ClpS is the adaptor protein that delivers N-end rule substrates to the ATP-dependent Clp protease.

Target sequence: MHASSQIRLTFNQDHPAEHEDDSSGIAVQESKPALQAPPMYKVVLFNDDYTPMDFVVEVLETFFGMNRELATKIMLTVHTEGRAVCGVYTRDIAETKAMQVNQYARESQHPLLCEIEKDG

Starting nanobody: QVQLVESGGGLVQAGGSLRLSCAASGFTVRDYVVNWFRRAPGKEREFVAAIDGREGVAFYTDSVQGRFTISRDHAKNTVSLQMNSLRPEDTAVYYCAAISRLSRSPYDYWGQGTRVTVSA

Here is the predicted structure of the unmutated complex.
């Protein structure tokens, strides 16, 4: 993940790293929160015979934040394998990305298809 | 006139090496993805490797990963396939094919093929 850049602004967890001898009620800030891992979904692009490869690269850069080299590699995977995973997200985010990609493709008059699949 | 011409095939003993070349005329490989495919006797044509002409990103089928290297040379307008550690099952006619990054319609371009025979 990416927490290697701007997020360093918050590396000061000022409030609360504490010793926890007998305080069950105080979570230290880096405690493993009781966060539940939600179900995750792959966002998948599919090959077709009409969408230009440069458009696929643009989609990957724009909607998935890939640099040019990675976007080209994923585009080649779509071309050669018929499909490629572009990222893995919670369901709401994956649905949003698939919808945005499909809408952009149709507005650009390309049949590129993006769908989500449950991861796992 | 658009052409792809393969060369460099031949007879080689197992464990040996060959370098195939795909020379393009009538277009620049920079704007294309160039694939190598192969067809063994009695089998369907199968994907071997691909290279993106612009970024030089390569992709390989599993059975050749680590043994074959695809590369391109813009000055000569060629794509090459260096084949090392050859095995009898690599025996096939090898074809290069090009597909435009800019437009997918209407055709890939294909070469005539070059025969590779790997003897025990």
């Amino acid at each position: 993940m990416h927490a290697s850049s701007q997020i360093r602004l918050t590396f000061n967890q000022d409030h609360p790293a504490e010793h926890e001898d007998d305080s069950s009620g105080i979570a230290v800030q880096e405690s493993k929160p009781a966060l539940q891992a939600p179900p995750m979904y792959k966002v998948v692009l599919f090959n077709d015979d009409y969408t230009p490869m440069d458009f696929v690269v643009e989609v990957l850069e724009t909607f998935f934040g890939m640099n040019r080299e990675l976007a080209t590699k994923i585009m080649l995977t779509v071309h050669t394998e018929g499909r490629a995973v572009c990222g893995v997200y919670t369901r709401d985010i994956a649905e949003t990305k698939a919808m945005q990609v499909n809408q952009y493709a149709r507005e650009s008059q390309h049949p590129l298809l993006c769908e989500i699949e449950k991861d796992g | 006139q658009v052409q792809l011409v393969e060369s460099g095939g031949g007879l080689v003993q197992a464990g040996g090496s060959l370098r195939l070349s795909c020379a393009a005329s009538g277009f620049t490989v920079r704007d294309y993805v160039v694939n190598w495919f192969r067809r063994a006797p009695g089998k369907e044509r199968e994907f071997v490797a691909a290279i993106d002409g612009r970024e030089g990103v390569a992709f390989y089928t599993d059975s050749v990963q680590g043994r074959f290297t695809i590369s391109r040379d813009h000055a000569k307008n060629t794509v090459s396939l260096q084949m090392n550690s050859l095995r009898p099952e690599d025996t096939a006619v090898y074809y290069c094919a090009a597909i435009s990054r800019l437009s997918r319609s209407p055709y890939d371009y294909w070469g005539q093929g070059t025969r590779v025979t790997v003897s025990a």

The site combines a ClpS loop around Asp49 with helical surfaces bearing Met53, Asp54 and the stretch from Arg68 to Glu81. The nanobody's third complementarity-determining region (CDR3) lies by the loop, while CDR2 rests against the helical stretch. Numbering runs sequentially along each chain, without an antibody scheme.

All structures and outcomes here are a model's predictions, and none is a laboratory measurement. Each variant is built on the best design so far, called the template. Substituted residues always belong to the nanobody, and their contact partners to ClpS.

## Variant 1: Arg101

Problem: In CDR3, Arg101 makes backbone hydrogen bonds with target Met53 and Asp54, plus a salt bridge to Asp54. What does glycine in its place do?

Solution: It is predicted to weaken binding. The model finds no reliable pose, perhaps because nothing in this version of the loop compensates for the lost salt bridge.

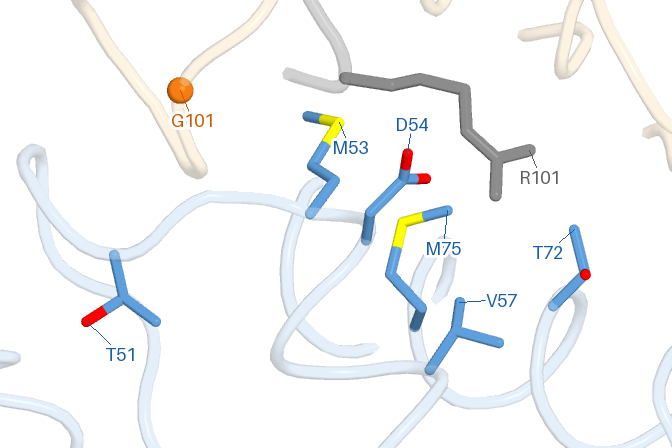
Glycine (orange) in place of Arg101 (gray), overlaid on the template's pose, with target residues including Met53 and Asp54 in blue. Each close-up shows one of several predicted models, with close polar atoms joined by dashes; a bond that most other predictions lack is treated as absent in the text.

## Variant 2: Arg101

Problem: How does polar, neutral asparagine fare in place of Arg101, opposite target Asp54?

Solution: This is expected to hurt, and the pose is uncertain. Asparagine can hydrogen-bond, but probably cannot replace the charge pairing this template uses.

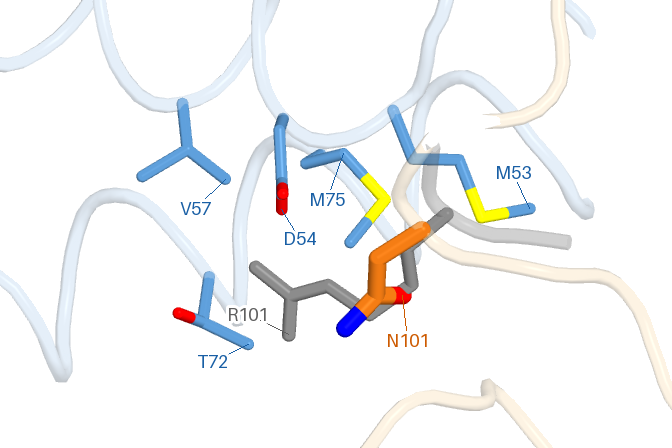
Asparagine in place of Arg101, with target Met53 and Asp54.

## Variant 3: Asp52

Problem: Asp52 in CDR2 rests against target Thr72. What happens with serine in its place?

Solution: The variant is far less likely to bind, by the model, and has no dependable pose. Serine is smaller and uncharged, and either difference could matter.

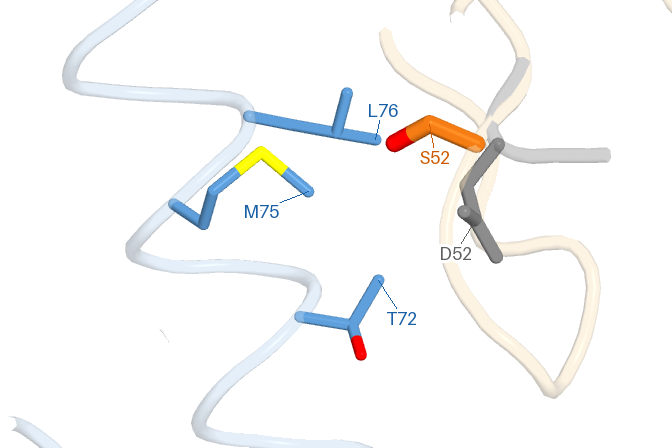
Serine in place of Asp52, overlaid on the template's pose near target Thr72, Met75 and Leu76.

## Variant 4: Val33, Arg54, Phe59

Problem: Val33 in CDR1 touches target Met53 and Leu76. In CDR2, Arg54 grazes target Asp54, and Phe59 lies against Thr77, Thr80 and Glu81. What about phenylalanine in place of Val33, aspartate in place of Arg54 and tyrosine in place of Phe59?

Solution: Together they are predicted to impair binding severely. No clear pose emerges. Crowding or charge repulsion is plausible, but no single substitution can be blamed.

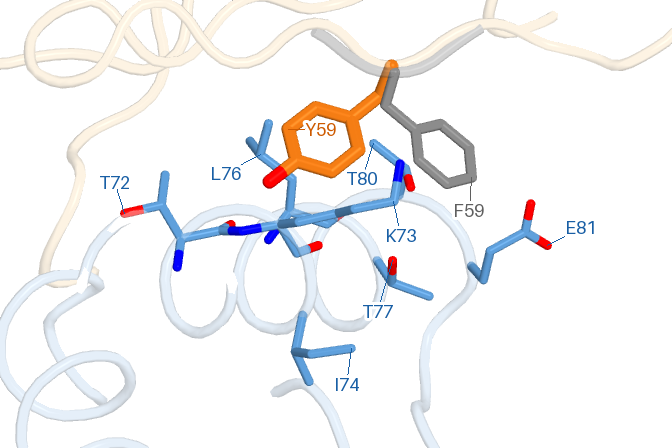
Tyrosine in place of Phe59, overlaid on the template's pose near target Thr77, Thr80 and Glu81.

## Variant 5: Ser100, Arg101, Pro106

Problem: In CDR3, Ser100 brushes target Met53, Arg101 pairs with Asp54, and Pro106 has no consistent partner. What follows from arginine in place of Ser100, glycine in place of Arg101 and isoleucine in place of Pro106?

Solution: The combination is predicted to strengthen binding and becomes the template. The pose shifts: Arg100 now makes the backbone bond to target Met53, Gly101 skims the surface, and Ile106 meets Asp49. Nanobody Leu102 gains backbone hydrogen bonds to Asn47 and Thr51, while Ile99 leaves target Met53 and Arg104 leaves Tyr50. Glycine alone was unfavorable, so its flexibility may suit the loop only alongside the other changes.

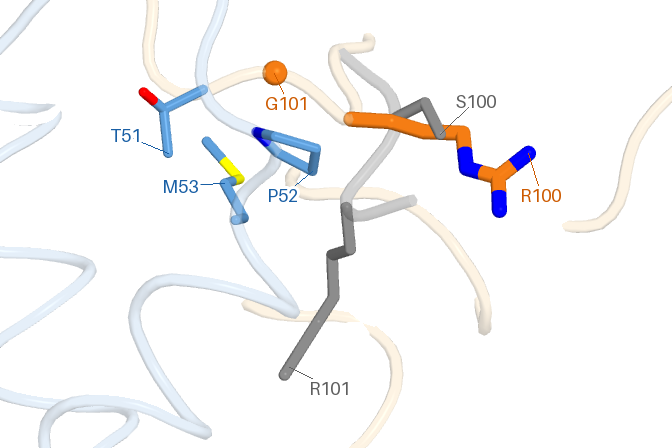
Arginine in place of Ser100 and glycine in place of Arg101, with the old binder overlaid on the new pose near target Thr51, Pro52 and Met53.

## Variant 6: Val33, Val57, Ser103

Problem: Val33 contacts target Met53 and Leu76, and CDR2's Val57 contacts Thr72 and Lys73. Ser103 in CDR3 hydrogen-bonds with Asp48, Asp49 and His79. How do methionine in place of Val33, glutamate in place of Val57 and arginine in place of Ser103 fare?

Solution: They are predicted to diminish binding sharply, leaving the pose unresolved. The longer side chains may not fit where compact ones sat.

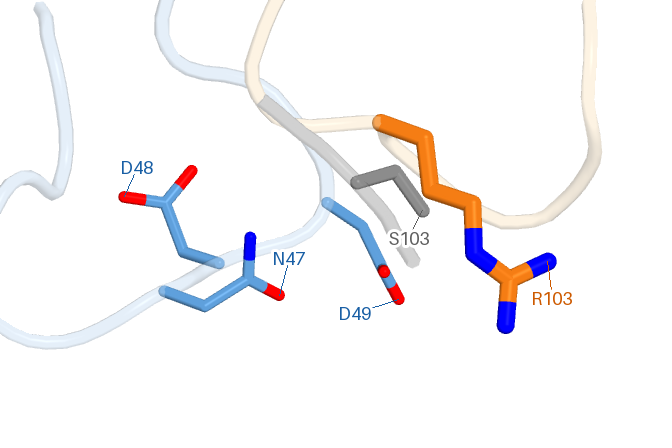
Arginine in place of Ser103, overlaid on the template's pose near target Asn47, Asp48 and Asp49.

## Variant 7: Ala58, Phe59, Ser103

Problem: CDR2's Ala58 grazes target Leu76, Phe59 covers Leu76, Thr77, Thr80 and Glu81, and Ser103 bonds to the Asp49 loop. What about methionine in place of Ala58, serine in place of Phe59 and histidine in place of Ser103?

Solution: This set is expected to hurt badly. The model cannot place the nanobody reliably, possibly because aromatic packing is lost or the loop is crowded.

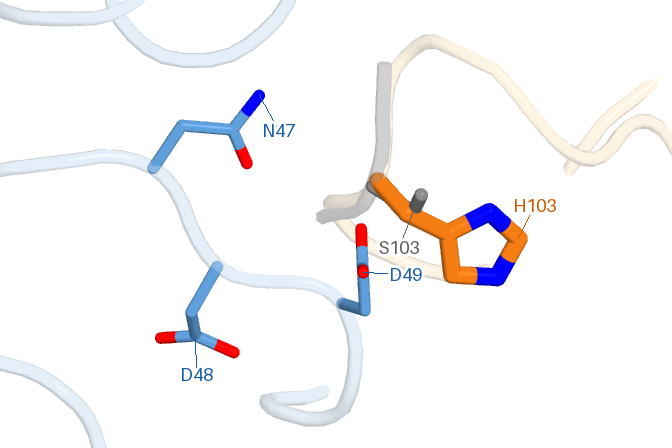
Histidine in place of Ser103, with target Asn47, Asp48 and Asp49.

## Variant 8: Glu55

Problem: Glu55 in CDR2 forms a salt bridge with target Arg68 and touches Thr72. What does aspartate in its place do?

Solution: It is predicted to weaken binding greatly. Aspartate keeps the charge with less reach, but without a trustworthy pose, contacts cannot explain so large an effect.

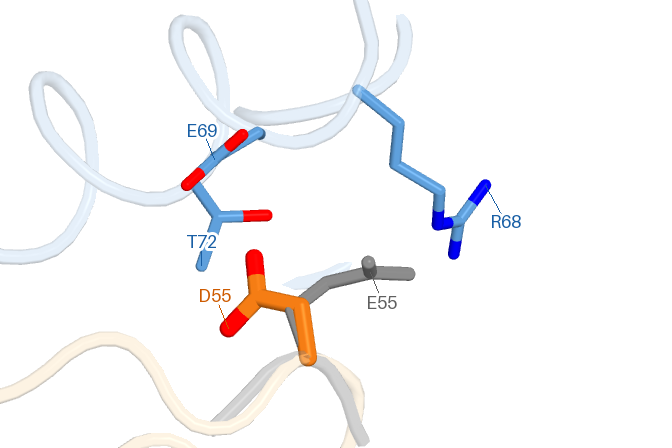
Aspartate in place of Glu55, overlaid on the template's pose near target Arg68, Glu69 and Thr72.

## Variant 9: Asp52, Glu55, Leu102

Problem: Asp52 touches target Thr72, Glu55 pairs with Arg68, and Leu102 nestles among Asn47, Thr51, Val56, Val78 and His79. What happens with histidine in place of Asp52, leucine in place of Glu55 and tyrosine in place of Leu102?

Solution: By the model, this variant is much less likely to bind, and its pose is unsettled. Removing the acids could be responsible, as could forcing tyrosine into leucine's niche.

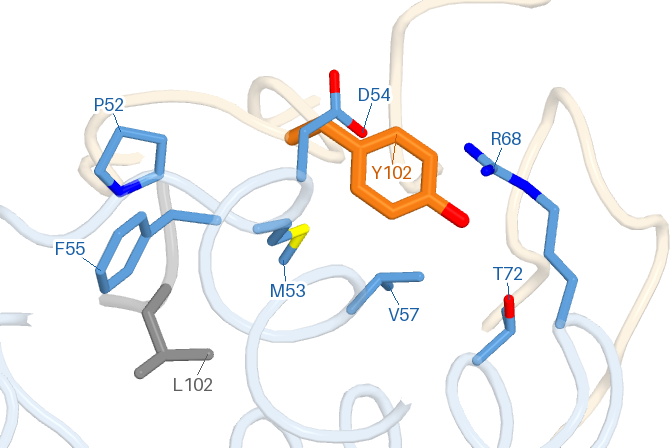
Tyrosine in place of Leu102, overlaid on the template's pose, with target Pro52, Met53 and Asp54.

## Variant 10: Glu55

Problem: How does tryptophan fare in place of Glu55, against target Arg68 and Thr72?

Solution: It is predicted to impair binding heavily, with no convincing pose. Aromatic rings can stack on arginine, but here that seems a poor exchange for a salt bridge.

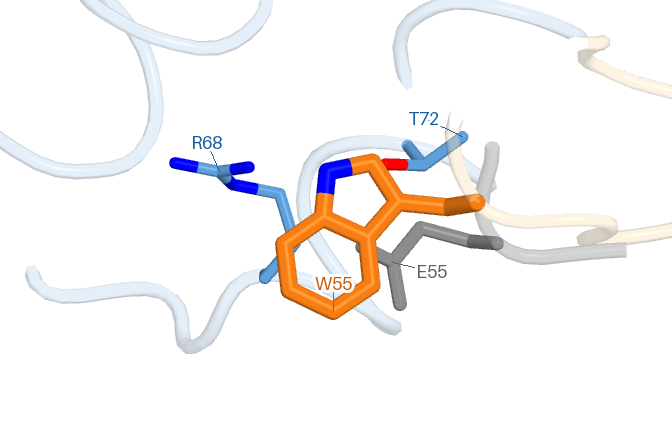
Tryptophan in place of Glu55, with target Arg68 and Thr72.

## Variant 11: Val57, Ile99, Arg100

Problem: Val57 meets target Thr72 and Lys73, CDR3's Ile99 leans on His79, and Arg100 bonds to Met53's backbone. What about isoleucine in place of Val57, asparagine in place of Ile99 and tryptophan in place of Arg100?

Solution: These substitutions are expected to hurt a great deal. Added bulk may disturb the fit, though no firm pose is available to show it.

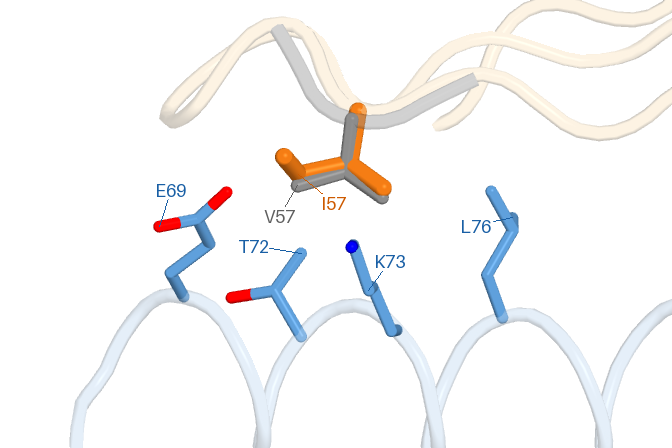
Isoleucine in place of Val57, with target Thr72, Lys73 and Leu76.

## Variant 12: Asn35, Glu55, Ile106

Problem: Asn35 in CDR1 hydrogen-bonds to target His79, Glu55 pairs with Arg68, and Ile106 touches Asp49. What follows from serine in place of Asn35, arginine in place of Glu55 and phenylalanine in place of Ile106?

Solution: The set is predicted to diminish binding steeply, and the pose is uncertain. Repulsion from target Arg68 is a plausible contributor, but is not tested alone.

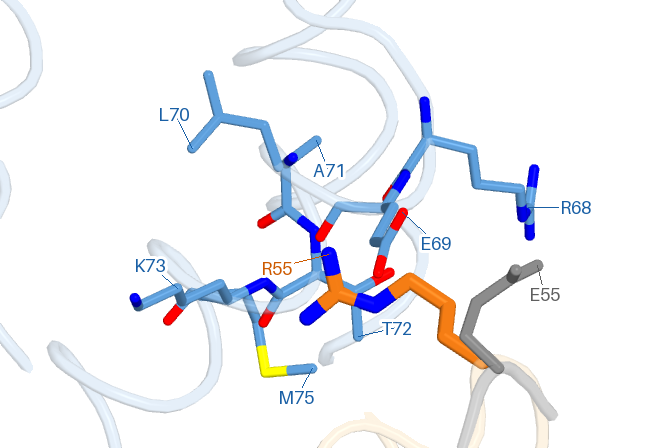
Arginine in place of Glu55, overlaid on the template's pose near target Arg68 and Thr72.

## Variant 13: Ser105

Problem: Ser105 in CDR3 makes only glancing contact with target Asp49. What does threonine in its place do?

Solution: It is predicted to improve binding and is carried forward. Thr105 also just grazes Asp49, so contacts do not explain the gain. Its branched side chain might steady the loop.

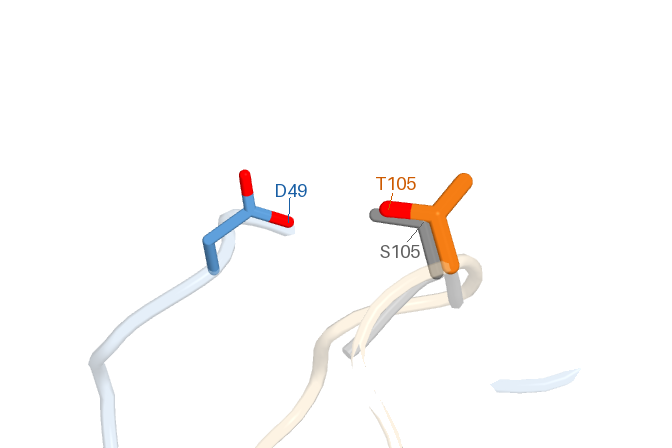
Threonine in place of Ser105, with target Asp49.

## Variant 14: Asp52

Problem: What happens with leucine in place of Asp52, against target Thr72?

Solution: The nanobody becomes far less likely to bind, by the model, which settles on no pose. Leucine branches like aspartate, suggesting that shape without polarity is insufficient.

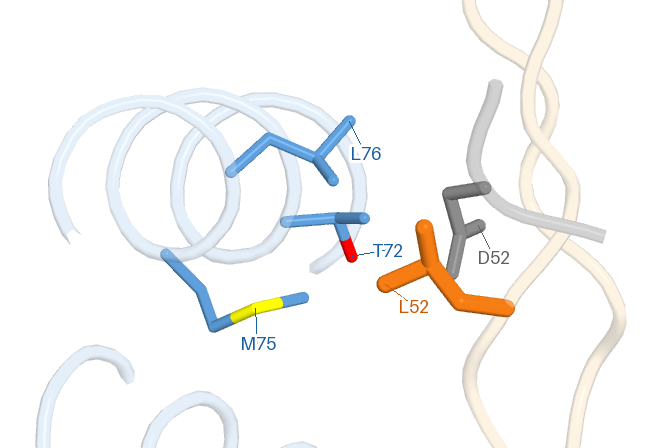
Leucine in place of Asp52, with target Thr72, Met75 and Leu76.

## Variant 15: Asp52

Problem: What about asparagine in place of Asp52, at that same Thr72 contact?

Solution: It is predicted to weaken binding, though less drastically than serine or leucine. Asn52 still rests on target Thr72. Similar shape and polarity probably preserve the pose, while aspartate's charge seems to add something the contacts do not reveal.

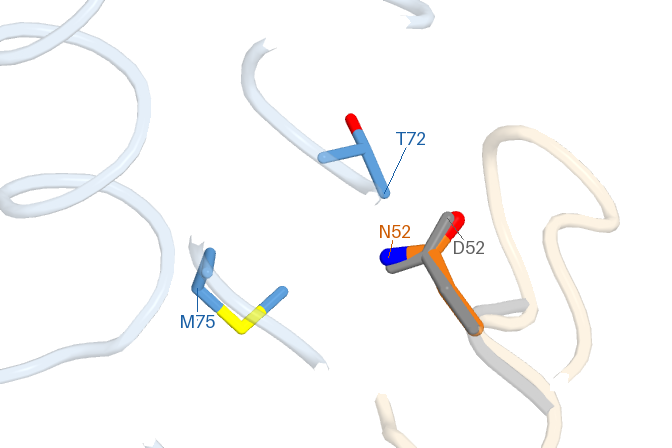
Asparagine in place of Asp52, with target Thr72 and Met75.

## Variant 16: Ile99

Problem: Ile99 sits against target His79. How does threonine fare in its place?

Solution: Threonine is predicted to boost binding and joins the template. It only brushes target Met53 and His79, and nanobody Arg104 also loses its packing against His79. Contacts therefore leave the gain unexplained, though a smaller, polar, still branched residue may sit more comfortably here.

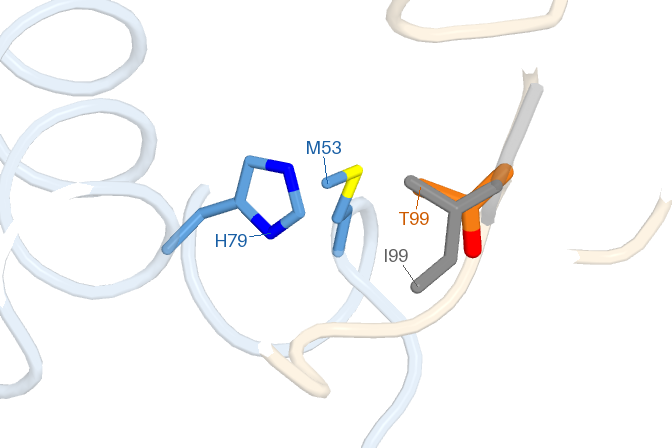
Threonine in place of Ile99, with target Met53 and His79.

## Variant 17: Arg54, Arg104, Ile106

Problem: Arg54 lies near the like-charged target Arg68. In CDR3, Arg104 contacts Asn47, Glu81 and Gly82 and hydrogen-bonds to Thr80's backbone, while Ile106 touches Asp49. What about lysine in place of Arg54, aspartate in place of Arg104 and methionine in place of Ile106?

Solution: Together they are predicted to impair binding severely. Lys54 gains a salt bridge to target Asp54, Met106 keeps the Asp49 contact, and nanobody Val57 reaches Leu76. Asp104, however, only hydrogen-bonds to Asn47. Losing arginine's reach and charge in this acidic neighborhood may outweigh the gains, although that substitution is not isolated.

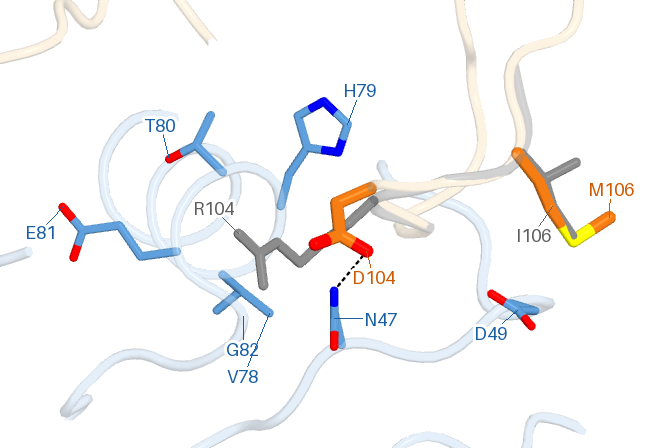
Aspartate in place of Arg104 and methionine in place of Ile106, with target Asn47, Asp49, Thr80 and Glu81.

## Variant 18: Glu55

Problem: Glu55 still pairs with target Arg68 and touches Thr72. What does aspartate in its place do on the current template?

Solution: Predicted binding is essentially unchanged, and the template stays. Asp55 keeps the salt bridge and hydrogen-bonds to Thr72, while nanobody Val57 gains contact with Glu69. The same substitution fared very poorly before Thr99 and Thr105 arrived, suggesting that they make the design more tolerant.

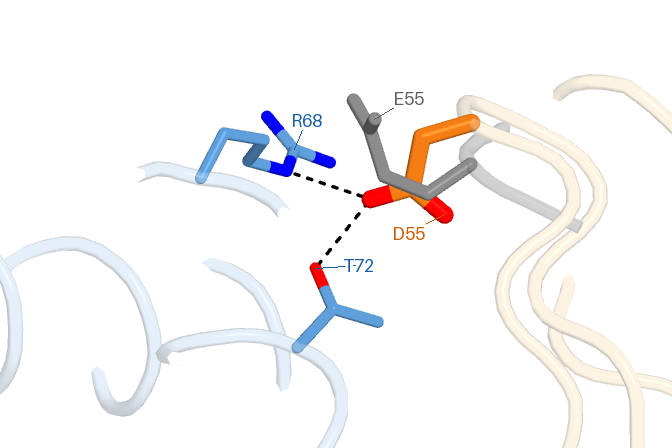
Aspartate in place of Glu55, with target Arg68 and Thr72.

## The final design

Variant 16 is the best overall and is far more likely to bind than the starting nanobody, by the model. Its new residues, Thr99, Arg100, Gly101, Thr105 and Ile106, all lie in CDR3.

Final sequence: QVQLVESGGGLVQAGGSLRLSCAASGFTVRDYVVNWFRRAPGKEREFVAAIDGREGVAFYTDSVQGRFTISRDHAKNTVSLQMNSLRPEDTAVYYCAATRGLSRTIYDYWGQGTRVTVSA

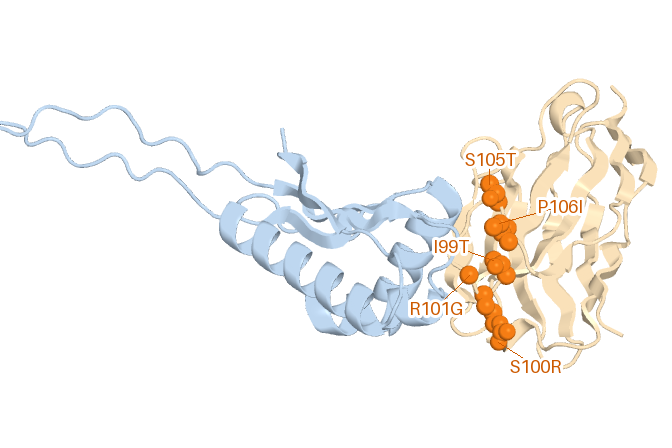
The final complex, with ClpS pale blue, the nanobody pale orange and the substituted side chains as orange spheres.

## What ClpS wants from a binder

The predictions favor a CDR3 whose backbone, at positions 100, 102 and 103, hydrogen-bonds along the target from Asn47 to Met53. In the best design, Leu102 fills a partly hydrophobic niche, small Ser103 bonds to Asp49, and long, positive Arg104 reaches Thr80's backbone. Threonine is favored at 99 and 105 despite little direct contact, and nanobody Asn35 and Tyr107 hydrogen-bond to target His79.

On the helical surface, the model favors aspartate at binder position 52 and an acid at 55 facing target Arg68, with hydrophobic packing from the nanobody's Val33, Phe47, Val57 and Phe59.

The predictions argue against removing either CDR2 acid, or dropping Arg101 without accompanying loop changes. Larger residues at 33, 102 and 103 and an acid at 104 also look risky, though that evidence comes only from combined substitutions.